# Substitutions in a nanobody directed at a DUF4286 protein

The target is a DUF4286 domain-containing protein from unclassified Flavobacteriaceae.

Target sequence: MILYNITCNVEAAAEKNWLEWVDPQLQEWSKSENLKSTTLLQLKSNSPSDEVIYALQFHIADPDILQKFLTKEEPLIKEEINKKFGESVLHFSSQLQILKEYQ

Starting nanobody, numbered sequentially along the chain: ELQLVESGGGLVQAGGSLTVSCAASGRTSSILFMGWSRQAPGKERELVAGIEDNGKTVYADTVKGRFTISRDNAKNTLYLQMNSLKPEDTAMYYCAAIVVLPGFGLGVYWGQGTQVTVSG

All structures and effects on binding are computed estimates, and none has been tested by experiment.

## The three CDR loops

The first candidate carries Glu52Gln in the binder's CDR2. The starting design cannot be placed reliably on the target, so the contacts of Glu52 are unknown. The predicted effect is to reduce binding. The variant is also unplaced, leaving no structural explanation, and the start remains the working design.

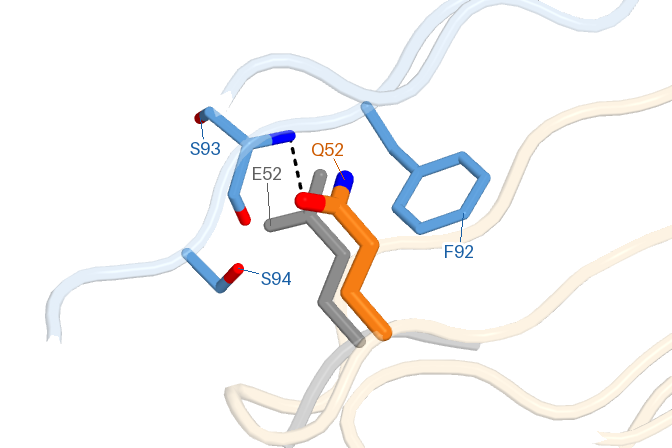
Glu52Gln, with the old side chain in gray, the new one in orange, and target Phe92, Ser93 and Ser94 in blue. Throughout, dashed lines are the polar contacts of just the one model drawn; the text counts only contacts that most of the models share.

Gly107Ser adds a hydroxyl at a CDR3 position whose contacts are likewise undefined. Upon this substitution, the complex is predicted to form about as readily. Ser107 hydrogen-bonds to the backbone of target Lys44, apparently to little benefit, and is not retained.

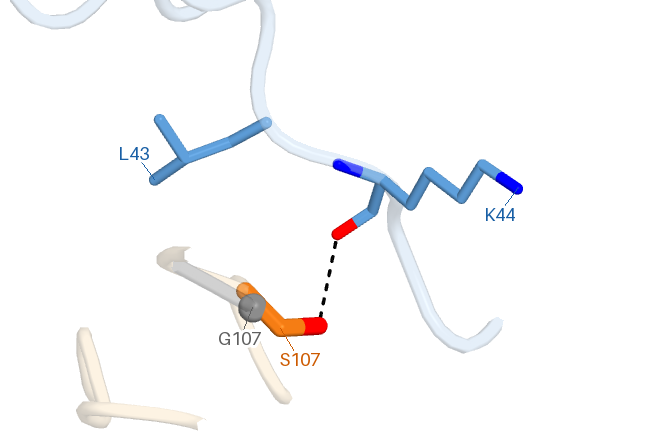
Gly107Ser beside target Leu43 and Lys44.

Leu32Gln/Leu106Val makes a CDR1 leucine polar and shortens one in CDR3, neither having known partners. Introducing the pair decreases predicted affinity. No reliable pose emerges, and the loss cannot be assigned to either substitution.

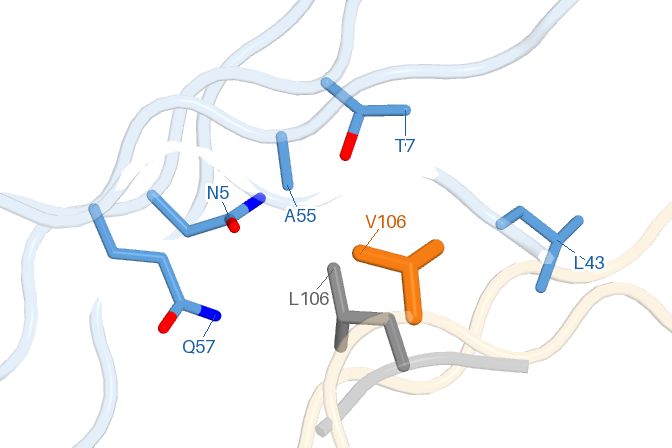
Leu106Val near target Thr7, Leu43 and Ala55.

Leu32Trp alone puts a bulky indole at the same CDR1 position. The nanobody is expected to bind worse as a result. Crowding is conceivable, but the model is too uncertain to show it.

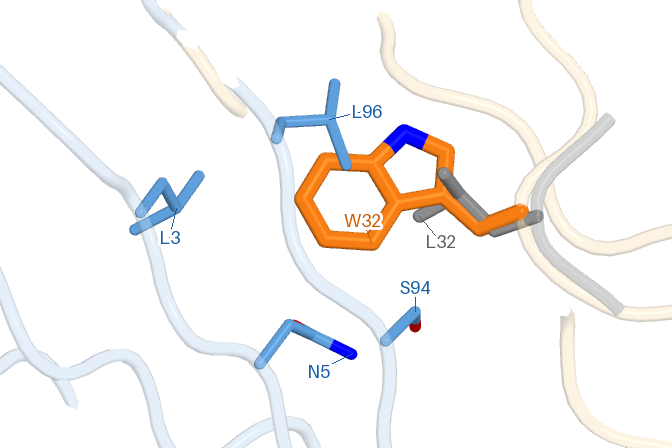
Leu32Trp near target Ser94 and Leu96.

Phe33Ile exchanges the neighboring aromatic residue, also without defined contacts, for a β-branched aliphatic one. It is computed to be affinity-enhancing. The binder now adopts a credible pose, with Ile33 against target Thr7 and Phe92, suggesting that a compact side chain fits these strands better than a ring. This candidate becomes the working design.

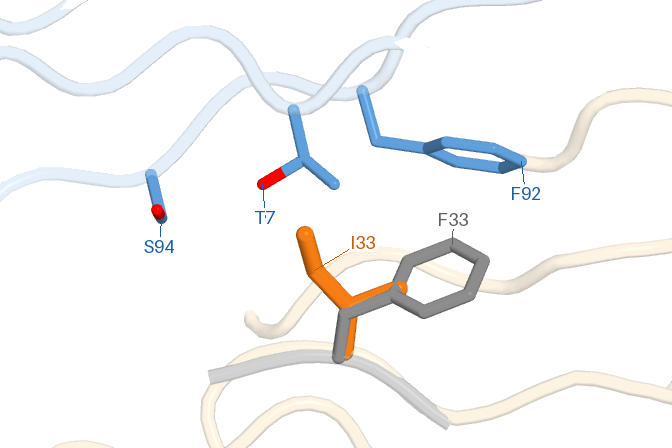
Phe33Ile with target Thr7, Phe92 and Ser94.

## The target surface around Leu43 and Phe92

Leu106Ile moves the branch point of a CDR3 side chain that rests on target Leu43. Its modeled effect is to reduce binding sharply. The pose becomes uncertain, and since both isomers are hydrophobic, shape is the likely cause.

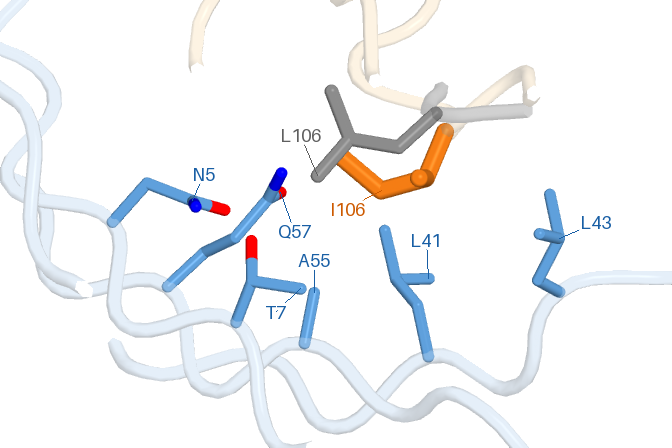
Leu106Ile among target Leu41, Leu43, Ala55 and Gln57.

Val58Gly removes a CDR2 side chain that lies against target Leu90 and Phe92. With glycine here, the complex is predicted to form far less readily. No dependable pose remains, plausibly because nonpolar packing is lost and the backbone gains flexibility.

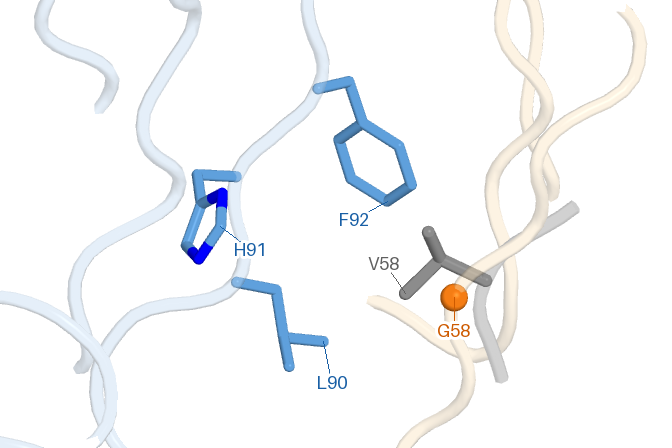
Val58Gly beside target Leu90, His91 and Phe92.

Ile33Leu alters the binder's contact with target Thr7 and Phe92. Introducing it lowers the computed affinity. Leu33 reaches the same residues, so the contacts do not explain the loss, although isoleucine may fit more closely.

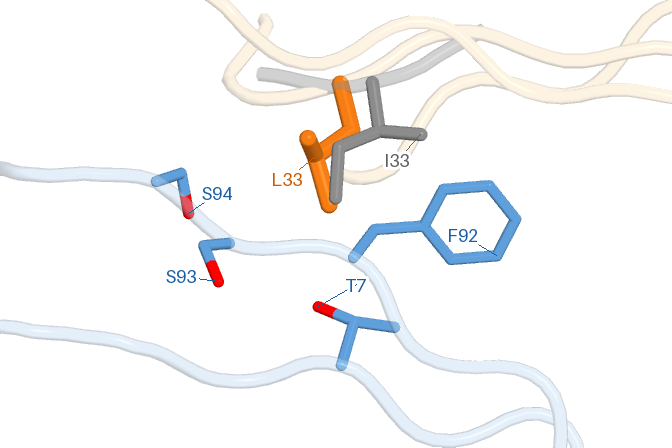
Ile33Leu with target Thr7 and Phe92.

Glu52Val replaces a glutamate that, in the working design, lies along target Phe92 and Ser93 and hydrogen-bonds to the Ser93 backbone. It is predicted to make the nanobody bind much worse. The variant cannot be placed with confidence, perhaps because the short, nonpolar valine cannot meet a polar backbone as the carboxylate does.

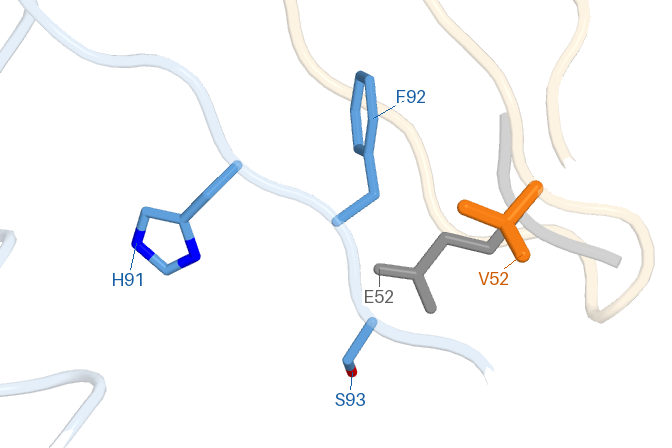
Glu52Val beside target His91, Phe92 and Ser93.

Glu52Leu offers the same two target residues a longer hydrophobic side chain. It is computed to be strongly affinity-reducing. The pose is again unresolved, suggesting that extra nonpolar reach does not make up for the carboxylate.

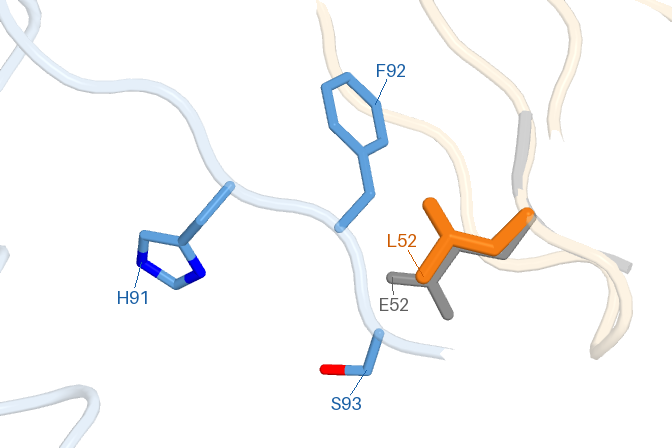
Glu52Leu laid onto the working design's pose, with target His91, Phe92 and Ser93.

## CDR3 at the Lys44 loop and CDR2 at the Phe92 strand

Gly105Asp/Gly107Trp gives side chains to two CDR3 glycines. Gly105 has no persistent partner, while Gly107 only grazes target Leu43 and Lys44. Upon the double substitution, the complex is predicted to form far more readily. Trp107 lies against target Lys44 and Ser45, and Asp105 brushes target Leu41. Elsewhere, binder Phe104 gains contact with target Leu3, and binder Ile98 leaves target Thr7 and Ile53. Aromatic packing on the target loop may contribute, as may a stiffer CDR3, but neither substitution is tested alone. Both join Ile33 in the working design.

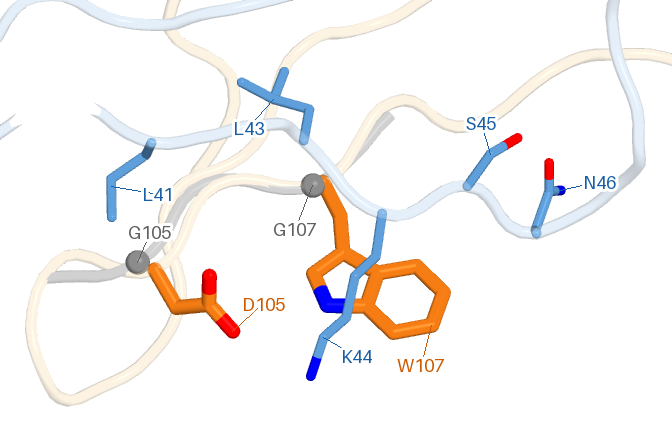
Gly105Asp/Gly107Trp with target Leu41, Leu43, Lys44 and Ser45.

Glu52Gln recurs in this background, where Glu52 still meets target Phe92 and bonds to the Ser93 backbone. Its predicted effect is a large reduction in binding. Gln52 keeps both the packing and the hydrogen bond, so the contacts offer no explanation. The negative charge, absent from every replacement tried here, may matter, although no salt bridge is seen.

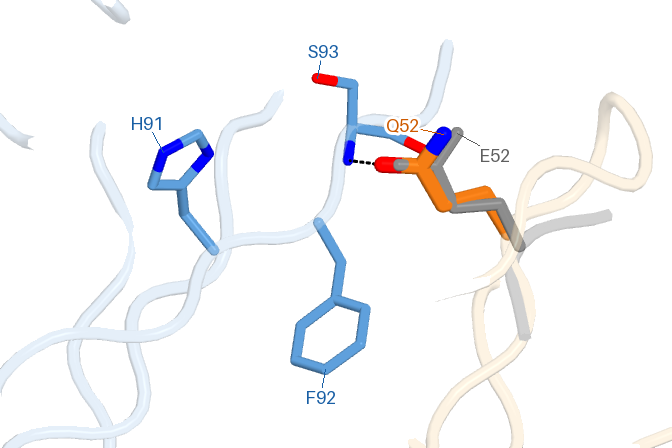
Glu52Gln with target His91, Phe92 and Ser93.

Val58Leu enlarges the binder residue facing target Leu90 and Phe92. The modeled complex forms about as readily as before. Leu58 keeps both partners, which, together with the glycine result, suggests a need for a hydrophobic side chain with some latitude in size. Valine stays.

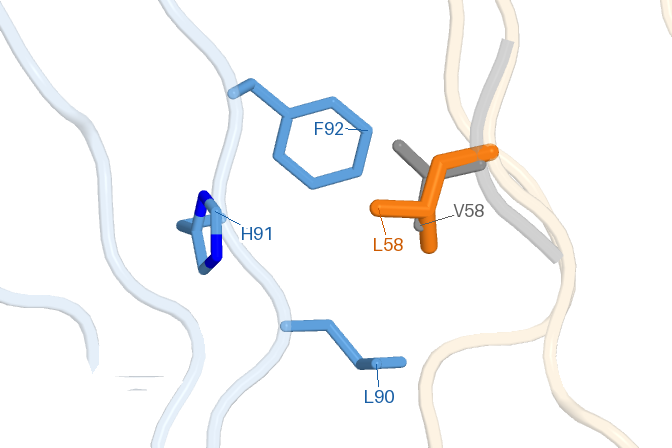
Val58Leu beside target Leu90 and Phe92.

Phe104Asn removes a CDR3 ring that contacts target Leu3 and Ile98, at a position whose backbone hydrogen-bonds to target Gln57. Introducing it leaves predicted affinity essentially unchanged. Asn104 hydrogen-bonds to Gln57, and binder Asp105 gains a salt bridge with target Lys44, so polar interactions may offset the lost packing. The working design keeps Phe104.

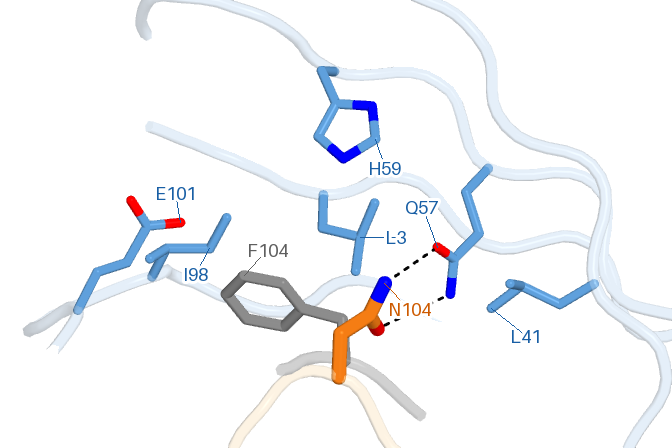
Phe104Asn among target Leu3, Gln57 and Ile98.

Trp107Phe trims the aromatic group resting on target Lys44 and Ser45. It makes the nanobody bind better in the prediction. Phe107 keeps those partners and adds target Asn46, while binder Val108 gains target Leu43. Binder Trp110 loses a hydrogen bond to target Ser45, but binder Glu44 no longer brings its charge close to that of target Asp50. The smaller ring probably lets CDR3 settle more snugly along the loop, and it is carried forward.

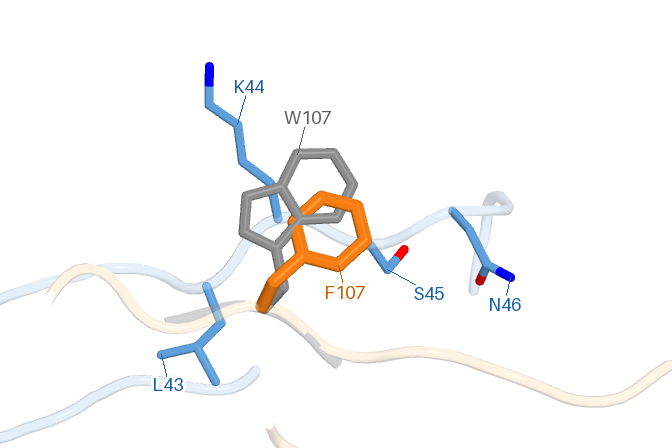
Trp107Phe along target Leu43, Lys44, Ser45 and Asn46.

## CDR1 and CDR3 around target Thr7

Leu32Tyr places a phenol where the binder's leucine touches target Ser94 and Leu96. It is computed to be strongly affinity-reducing. Tyr32 retains Ser94 and hydrogen-bonds to target Asn5 and Thr7, but gives up Leu96, and binder Ile33 parts from Thr7. The new bonds apparently fail to repay the disturbed packing.

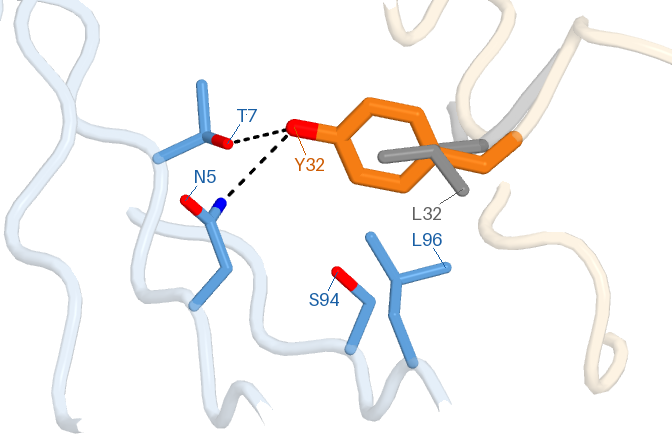
Leu32Tyr with target Asn5, Thr7, Ser94 and Leu96.

Ile33Leu/Phe107Leu changes one residue lying on target Thr7 and Phe92 and another spanning target Lys44 to Asn46. Their joint predicted effect is to reduce binding. Leu33 keeps its partners, Leu107 misses Asn46, and the like charges of binder Glu44 and target Asp50 draw close again. Because Ile33Leu is unfavorable by itself in an earlier background, the cost of Leu107 is uncertain.

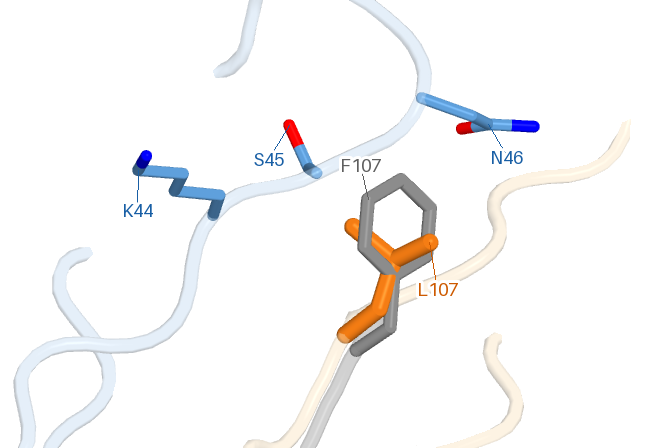
Phe107Leu along target Lys44, Ser45 and Asn46.

Ile33Val/Ile98Leu shortens the side chain on target Thr7 and Phe92 and reshapes a CDR3 residue touching target Leu43. With both in place, the complex is expected to form less readily. Val33 retains only Phe92, and Leu98 moves to Thr7. Binder Phe104 loses target Leu3 and its bond to Gln57, and binder Val108 loses target Ser45. CDR3 seems to shift, though neither substitution can be singled out.

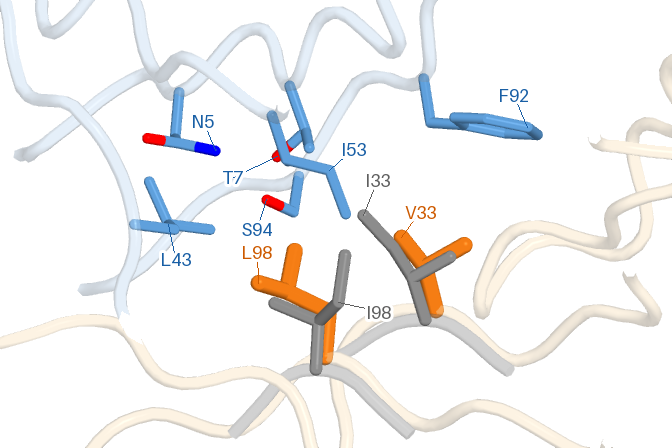
Ile33Val/Ile98Leu among target Thr7, Leu43, Ile53 and Phe92.

## The interface as a whole

The best design carries Phe33Ile/Gly105Asp/Gly107Phe. It has a confidently modeled interface and is predicted to bind far better than the start.

Final sequence: ELQLVESGGGLVQAGGSLTVSCAASGRTSSILIMGWSRQAPGKERELVAGIEDNGKTVYADTVKGRFTISRDNAKNTLYLQMNSLKPEDTAMYYCAAIVVLPGFDLFVYWGQGTQVTVSG

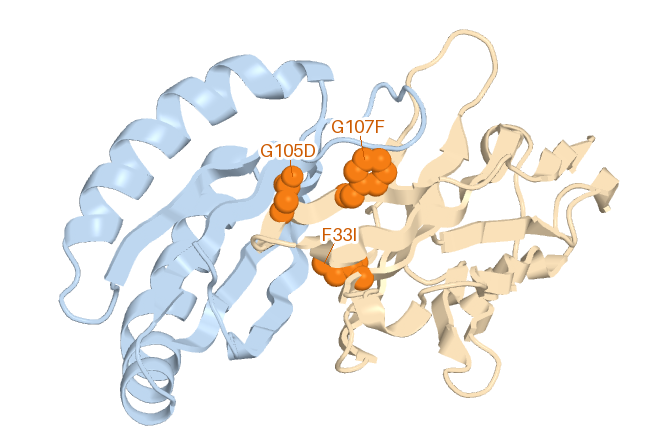
The final complex, with the target in pale blue, the binder in pale orange, and side chains that differ from the start as orange spheres.

Against the target's strands, the predictions favor closely fitted aliphatic side chains: binder Leu32 on target Ser94 and Leu96, Ile33 on Thr7 and Phe92, and valine or leucine at 58 on Leu90 and Phe92. Beside these they favor glutamate at 52, bonded to the target's Ser93 backbone.

Along the target loop from Leu43 to Asn46, they favor binder Leu106 and an aromatic residue at 107, phenylalanine over tryptophan, next to the backbone hydrogen bonds of binder Val108. Position 104 accepts phenylalanine or asparagine, and the separate value of Asp105 is unknown. Framework contacts, such as binder Gln39 with target Asp50 and binder Lys64 with target Glu87, extend the interface but are not probed by substitution.

The predictions disfavor large rings at 32 and 33, leucine at 33, isoleucine at 106, glycine at 58 and uncharged replacements at 52. Overall, they reward side-chain fit more consistently than added hydrogen bonds.